# Mutating a nanobody against an HMA domain-containing protein

The target is an HMA domain-containing protein from the bacterial candidate phyla.

Target sequence: MKIQWTIDKMKCDGCVETIAQALLLVDGLSDVTVDLNSKSVAFTADHQAAVDAARQALQAAGFPARG

Starting nanobody, numbered sequentially along the chain: EVQLVESGGGLVQAGDSLRLSCTASGRTSSIFLTAWFRQAPGKEREFVSVIWKFSGNTDYADSVRGRFSISADSAKNTVYLQMNSLKPEDTAVYYCAVQNATRVSLNWRASAFDHWGQGTQVTVSS

Modelled complex:
């Protein structure tokens, strides 16, 4: 499952690291990218539960996703 | 622009240690990740280690975990790779490379890195 979300609060390099580290902790994700200019994250997920976990991890980190 | 220069390579014997340095100049504030890669003759560049700018978190390839240590000295714009318990299979050209924060890829493939040094040769004899 290929996912791409917008992170409206992603505004700086420190935000990028926080978002990246939150996603690294989620099992079942691969090919994770974080793009500051477009304020987007993208990844491949093995199953829907990994997608749900990724959304929750970003929300818990203070960077809720749209998409 | 960012320029990267590696140093510290050489010829050593198995079991020896070496410390590599990667010194950055230019627009160093844009650096987000610094990684070491290595390339043995006839092989593709392979990931060795990475250090994150803000947290200082590190990661390592399984083949070097426990033997190599990456660290940074921000005052000198320098990242180090301490290589202990060297083996002949560690023989390679070692490169440092960086990603900036504009687009970050977490797959540790060489294609994800924006700027590269010219490399430093490490040769480990048995």
């Amino acid at each position: 499952m290929k996912i791409q979300w917008t992170i409206d609060k992603m505004k700086c390099d420190g935000c990028v690291e926080t978002i990246a580290q939150a996603l690294l902790l989620v099992d079942g994700l691969s090919d994770v990218t974080v793009d500051l200019n477009s304020k987007s994250v993208a990844f491949t997920a093995d199953h829907q539960a990994a997608v749900d976990a990724a959304r929750q991890a970003l929300q818990a980190a203070g960077f809720p996703a749209r998409g | 622009e960012v320029q990267l220069v590696e140093s510290g390579g050489g010829l050593v014997q198995a079991g020896d240690s070496l410390r590599l340095s990667c010194t950055a100049s230019g627009r160093t504030s844009s650096i987000f990740l610094t990684a070491w890669f290595r390339q043995a003759p006839g092989k593709e560049r392979e990931f060795v280690s990475v250090i994150w700018k803000f947290s200082g978190n590190t990661d390592y390839a399984d083949s070097v975990r426990g033997r190599f240590s990456i660290s940074a000295d921000s005052a000198k714009n320098t990242v180090y790779l301490q290589m202990n318990s060297l083996k002949p299979e560690d023989t390679a050209v070692y490169y440092c490379a960086v990603q900036n924060a504009t687009r970050v890829s977490l797959n540790w493939r060489a294609s994800a890195f924006d700027h590269w040094g010219q490399g430093t040769q490490v040769t480990v004899s048995s």

All structures and effects on binding described here come from computation, not experiment.

## 1. What do tryptophan 52 to phenylalanine, phenylalanine 54 to tyrosine and threonine 102 to serine do together?

In the nanobody's CDR2, Trp52 lies against the target's helical Glu17, Ala20, Gln21 and Leu24, and Phe54 against Asp13, Gly14 and Glu17. In CDR3, Thr102 forms a backbone hydrogen bond with the target's Leu36.

The mutant is a better predicted binder and becomes the parent. Phe52 keeps Glu17 and Leu24, Ser102 keeps the backbone bond, and the nanobody's Asn57 now packs against Gln21. Tyr54 adds a hydrogen bond to Asp13, which may help, though no mutation is isolated.

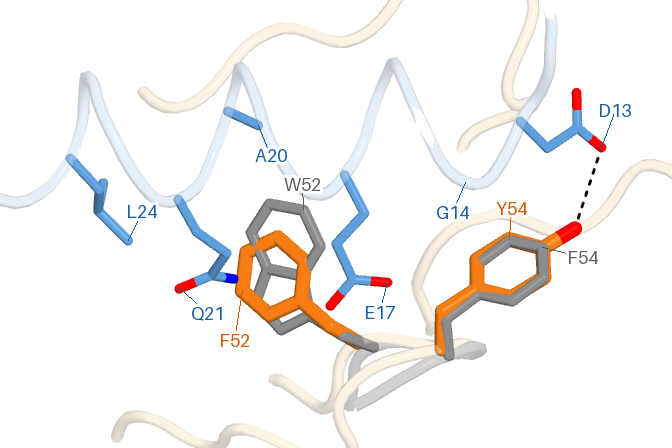
Phenylalanine 54 to tyrosine and tryptophan 52 to phenylalanine, with old side chains gray, new ones orange and target residues, including Asp13, Glu17 and Leu24, blue. In every panel, a dashed line is a polar contact in that particular model; a bond that most other predictions lack is treated as absent in the text.

## 2. What about phenylalanine 52 to arginine, asparagine 57 to phenylalanine and arginine 103 to tyrosine?

Phe52 contacts the target's Glu17 and Leu24, Asn57 hydrogen-bonds to Gln21, and Arg103 grazes Val34 and Asp35.

Predicted binding is greatly impaired, so the parent stays. The mutant cannot be placed reliably on the target, leaving its contacts unknown.

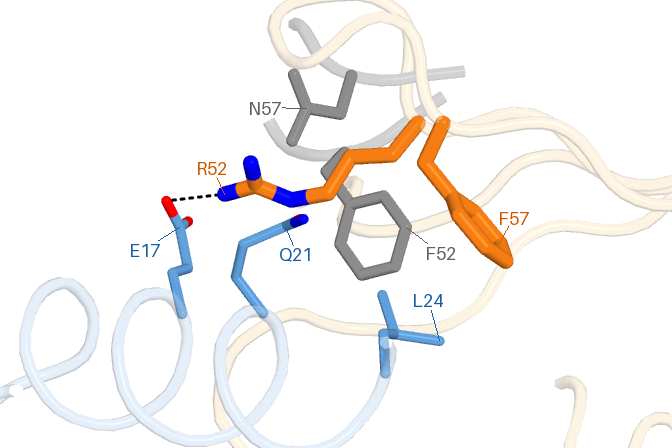
Phenylalanine 52 to arginine and asparagine 57 to phenylalanine, with target Glu17, Gln21 and Leu24.

## 3. How do lysine 53 to arginine and alanine 110 to proline fare?

Lys53 only brushes the target's Glu17, and Ala110 in CDR3 has no lasting target contact.

The modelled interaction gets stronger, and both mutations are carried forward. Unchanged contacts offer no explanation, though proline might stiffen the loop.

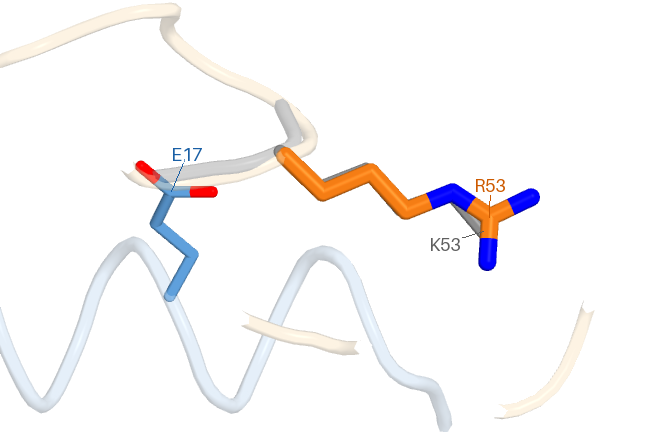
Lysine 53 to arginine, beside target Glu17.

## 4. What follows from phenylalanine 52 to tryptophan, arginine 103 to lysine and leucine 106 to isoleucine?

Phe52 rests on the target's Glu17 and Leu24, while Arg103 skims the strand from Thr33 to Asp35. Leu106 packs against Ala20, Leu24 and Val32.

This is a much poorer predicted binder and is dropped. Trp52 regains Ala20 and Gln21, and Lys103 meets Asp35, but Ile106 loses Ala20. Isoleucine branches nearer the backbone and may fit less well, although any of the mutations could be responsible.

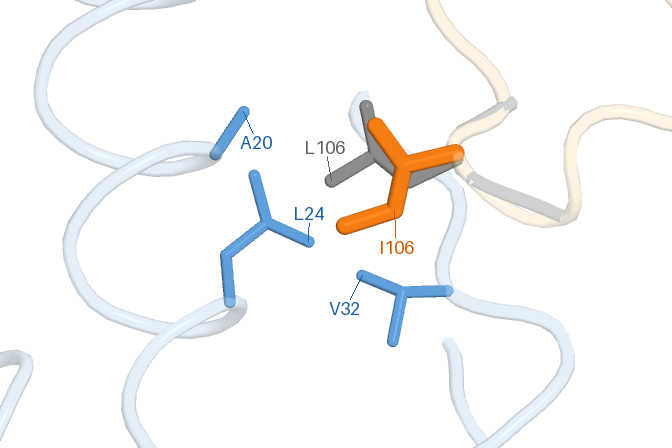
Leucine 106 to isoleucine, with target Ala20, Leu24 and Val32.

## 5. What comes of glycine 56 to alanine and arginine 103 to glycine?

Gly56 lightly touches the target's Glu17, and Arg103 does the same at Thr33, Val34 and Asp35.

The modelled interaction weakens sharply, and the parent stands. Contacts shift little: Gly103 no longer reaches Thr33, and the nanobody's Phe52 gains Gln21. Adding or removing glycine changes backbone freedom, so either loop may be disturbed.

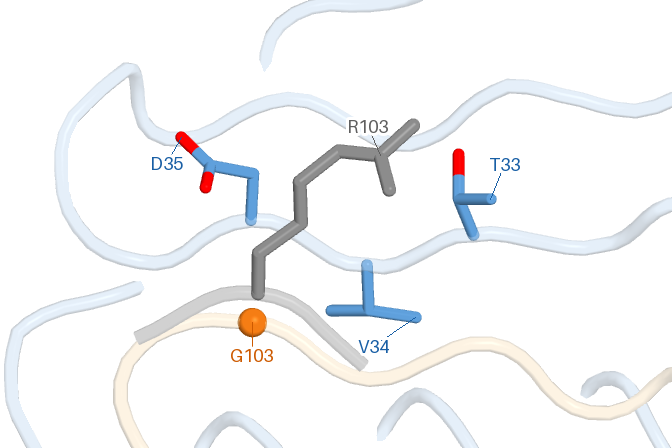
Arginine 103 to glycine, with target Thr33, Val34 and Asp35.

## 6. What does phenylalanine 32 to leucine do?

Phe32, in CDR1, sits against Val16 and Glu17 on the target's helix.

The mutation is predicted to improve binding greatly and joins the parent. Leu32 keeps both partners, while the nanobody's Tyr54 gains Gly14 and gives up its hydrogen bond to Asp13. A smaller hydrophobic side chain may let the loops settle better against the helix.

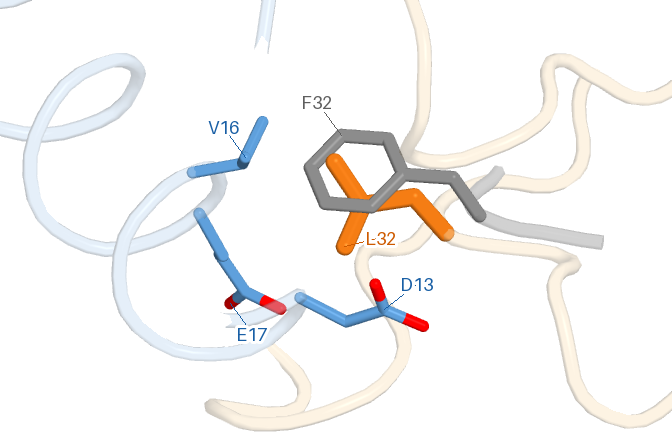
Phenylalanine 32 to leucine, with target Asp13, Val16 and Glu17.

## 7. How does tyrosine 54 to arginine compare?

Tyr54 covers the target's Asp13, Gly14 and Glu17, with a backbone hydrogen bond to Glu17.

Predicted binding falls steeply, so tyrosine stays. Arg54 has the same contacts, which leaves the loss unexplained. Despite the nearby acids, a flat ring may suit this surface better than a flexible, positively charged chain.

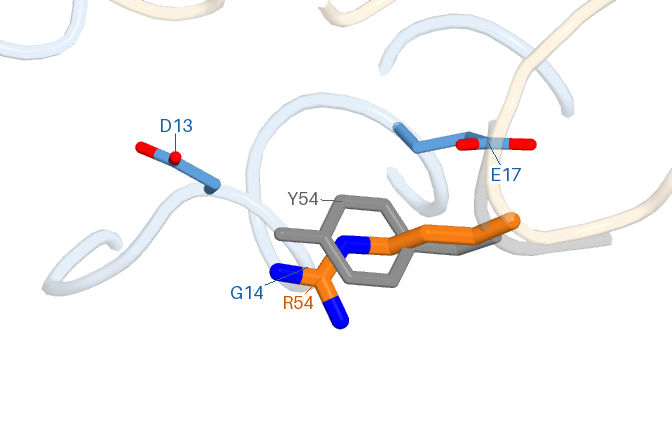
Tyrosine 54 to arginine, with target Asp13, Gly14 and Glu17.

## 8. Does asparagine 100 to leucine matter?

Asn100, in CDR3, makes no persistent contact with the target.

Predicted binding is about the same, and the parent is kept. Leu100 also stays clear, so its hydrophobic surface probably has nothing on the target to cover.

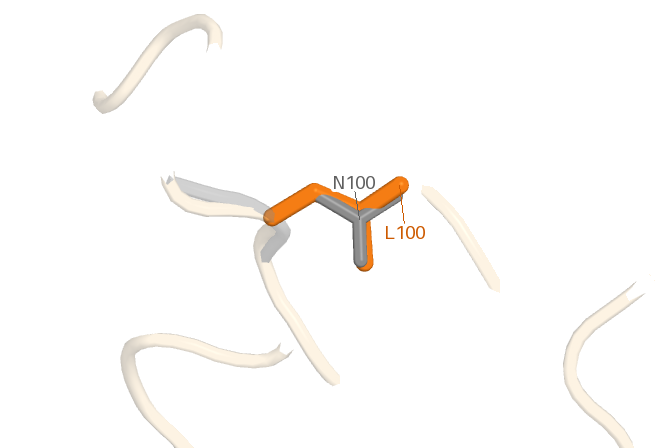
Asparagine 100 to leucine, with no target residue close enough to draw.

## 9. What happens with phenylalanine 52 to tryptophan and tyrosine 54 to phenylalanine?

Phe52 now contacts the target's Glu17, Gln21 and Leu24, and Tyr54 lies over Asp13, Gly14 and Glu17.

The modelled interaction hardly changes, and neither mutation is adopted. Trp52 adds Ala20, Phe54 keeps tyrosine's contacts, and the nanobody's Arg53 forms a salt bridge with Asp13. Either pair of rings seems to serve, suggesting the tyrosine hydroxyl is dispensable here.

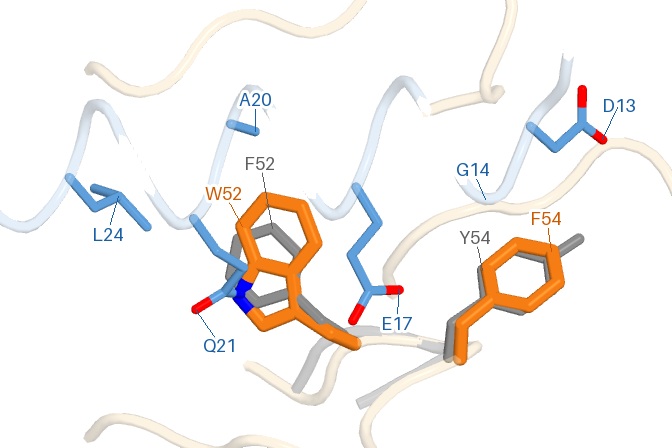
Phenylalanine 52 to tryptophan and tyrosine 54 to phenylalanine, along the target from Asp13 to Leu24.

## 10. What is the effect of tyrosine 54 to lysine?

The parent's ring packs against the target's Asp13, Gly14 and Glu17.

The mutant is a far poorer predicted binder and is set aside. Lys54 retains only the backbone hydrogen bond to Glu17. As with arginine, positive charge apparently cannot replace the ring.

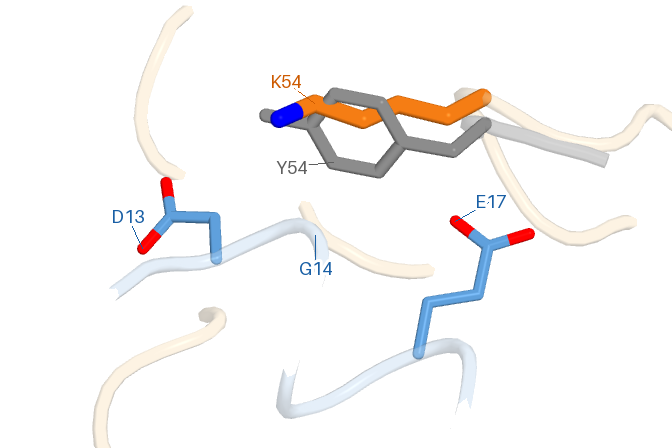
Tyrosine 54 to lysine, with target Asp13, Gly14 and Glu17.

## 11. What if leucine 33 to methionine accompanies tyrosine 54 to arginine?

Leu33, in CDR1, has no stable target contact, while Tyr54 spans the target's Asp13, Gly14 and Glu17.

The pair is predicted to impair binding severely and is discarded. Met33 likewise stays off the target, and Arg54 loses Asp13. Arginine is the likely cause, given its effect alone.

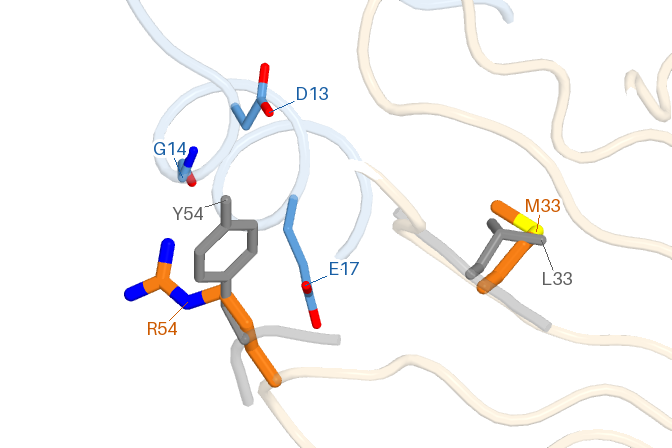
Leucine 33 to methionine and tyrosine 54 to arginine, with target Asp13, Gly14 and Glu17.

## 12. Where does serine 29 to leucine lead?

Ser29, in CDR1, makes only glancing contact with the target's Asp13.

Predicted binding holds roughly level, and the parent remains. Leu29 is just as marginal, suggesting this position is too peripheral to add useful packing.

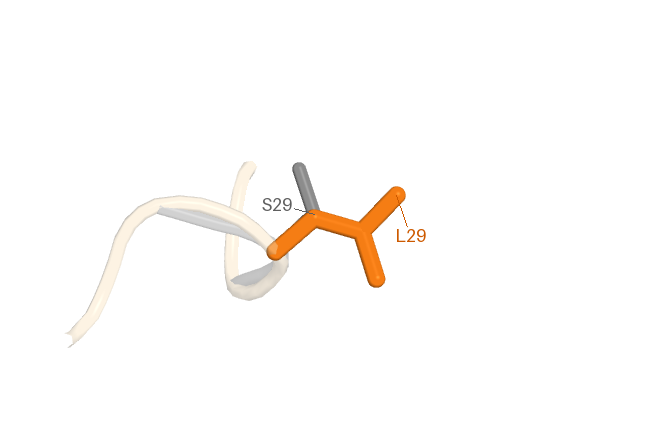
Serine 29 to leucine, with no target residue near enough to show.

## 13. How do phenylalanine 52 to histidine, asparagine 57 to tyrosine and arginine 103 to serine combine?

Phe52 rests on the target's Glu17, Gln21 and Leu24, and Asn57 hydrogen-bonds to Gln21. In this parent, Arg103 forms a salt bridge with Asp35.

The modelled interaction gets much weaker, so none is kept. His52 only grazes its partners, Tyr57 trades Gln21 for Leu24, and Ser103 cannot make the salt bridge. Each loss could contribute.

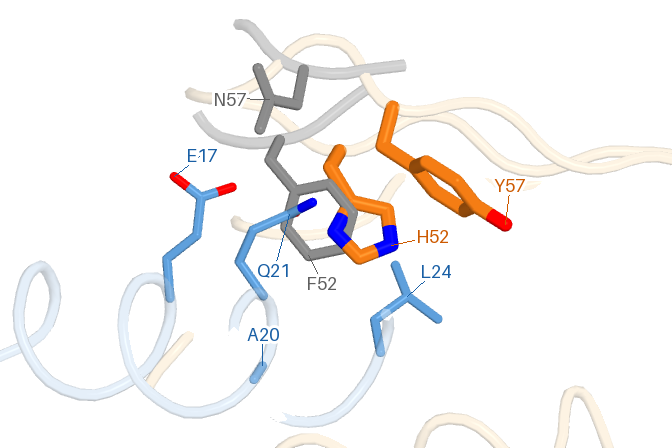
Phenylalanine 52 to histidine and asparagine 57 to tyrosine, with target Glu17, Gln21 and Leu24.

## 14. What results from leucine 32 to alanine, phenylalanine 52 to tryptophan and tyrosine 54 to arginine?

All three meet the target's Glu17. Leu32 also contacts Val16, Phe52 reaches Gln21 and Leu24, and Tyr54 covers Asp13 and Gly14.

The mutant is a poorer predicted binder and is not retained. Ala32 loses Val16 and scarcely reaches Glu17, Trp52 adds Ala20, and Arg54 loses Asp13. The decline is milder than with Arg54 alone, so the other mutations may partly compensate.

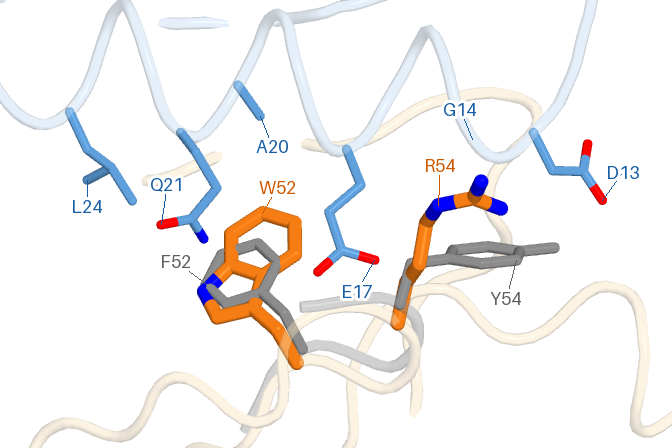
Phenylalanine 52 to tryptophan and tyrosine 54 to arginine, along the target from Asp13 to Leu24.

## 15. What about leucine 32 to tyrosine?

Leu32 nestles against the target's Val16 and Glu17.

Predicted binding suffers badly, and leucine stays. Tyr32 keeps Val16 but swaps Glu17 for Asp13, to which it hydrogen-bonds. The nanobody's Ala101 loses Asp13, and Ser102 gains a hydrogen bond to the target's Asn37. As with phenylalanine, the ring may be too bulky, a cost the new bonds apparently cannot repay.

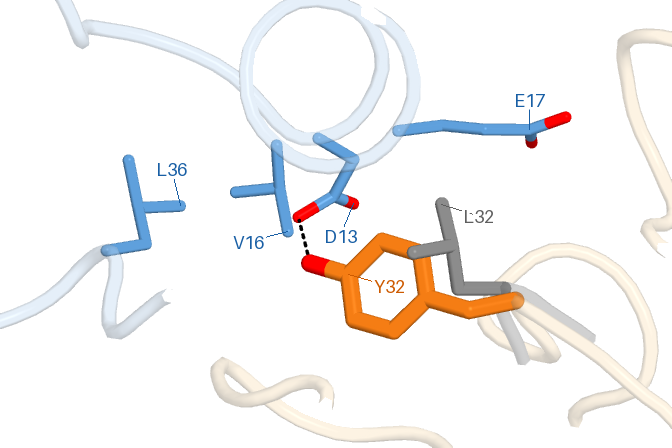
Leucine 32 to tyrosine, with target Asp13, Val16, Glu17 and Leu36.

## 16. How do tyrosine 54 to lysine and leucine 106 to isoleucine fare together?

Tyr54 lies on the target's Asp13, Gly14 and Glu17, and Leu106 on Ala20, Leu24 and Val32.

The modelled interaction is far weaker, leaving the parent in place. Both backbone hydrogen bonds, to Glu17 and Val32, survive, but Lys54 loses its packing, Ile106 exchanges Ala20 for Leu23, and the nanobody's Leu32 loses Val16. Lysine alone is very costly, so isoleucine's share is unclear.

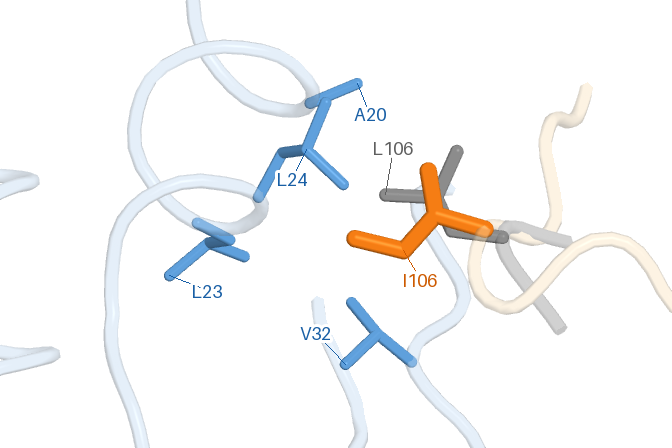
Leucine 106 to isoleucine, with target Ala20, Leu23, Leu24 and Val32.

## 17. What do phenylalanine 52 to leucine, tyrosine 54 to leucine and serine 105 to asparagine do?

The two rings line the target's helix between Asp13 and Leu24, while Ser105 brushes Val32 and Thr33.

This combination is predicted to impair binding heavily and is dropped. Leu52 loses Leu24, Leu54 loses Asp13 and Gly14, and Asn105 remains marginal. Leucines may offer too little surface to replace the rings, though no mutation is isolated.

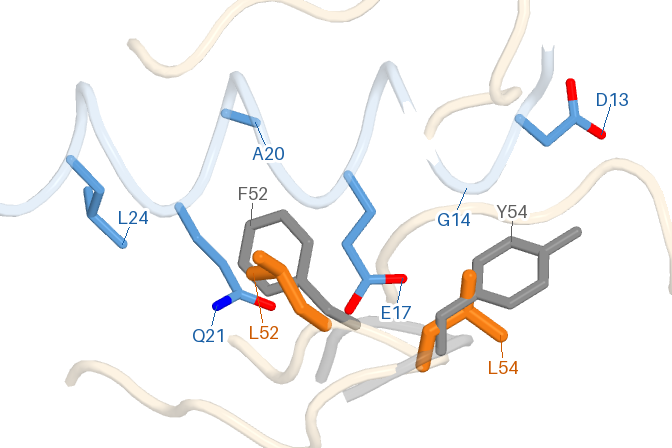
Tyrosine 54 to leucine and phenylalanine 52 to leucine, with target Asp13, Gly14, Glu17 and Leu24.

## The best design and what the target wants

The best design is mutant 6, a far better predicted binder than the start. It carries Leu32, Phe52, Arg53, Tyr54, Ser102 and Pro110.

Its sequence: EVQLVESGGGLVQAGDSLRLSCTASGRTSSILLTAWFRQAPGKEREFVSVIFRYSGNTDYADSVRGRFSISADSAKNTVYLQMNSLKPEDTAVYYCAVQNASRVSLNWRPSAFDHWGQGTQVTVSS

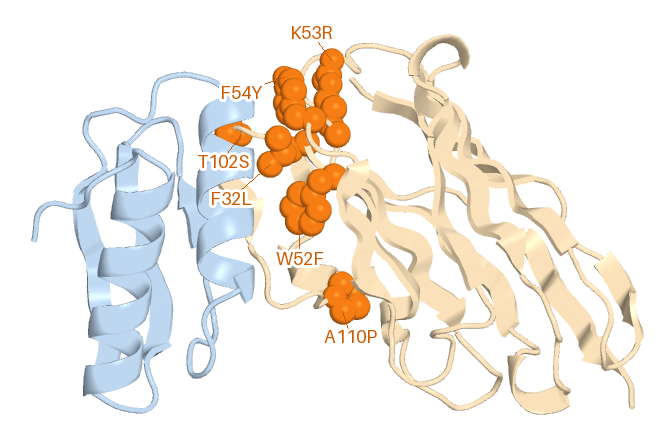
The final complex, with the target pale blue, the nanobody pale orange and side chains that differ from the start as orange spheres.

Along the target's helix, the predictions favor leucine at nanobody position 32, against Val16 and Glu17, and aromatic rings at 52 and 54: phenylalanine or tryptophan toward Leu24, and tyrosine or phenylalanine over Asp13 and Gly14. The nanobody's Ser55 and Asn57 add hydrogen bonds to Glu17 and Gln21.

In CDR3, Ser102, Val104 and Leu106 pair their backbones with the target's Leu36, Val34 and Val32. Val104 and Leu106 also supply hydrophobic packing, and Arg103 pairs with the target's Asp35. Every mutant altering 57, 103 or 106 is a much poorer predicted binder, though always with other mutations present.

The predictions argue most clearly against a ring at nanobody position 32 and against lysine or arginine at 54, however acidic the neighboring target surface looks.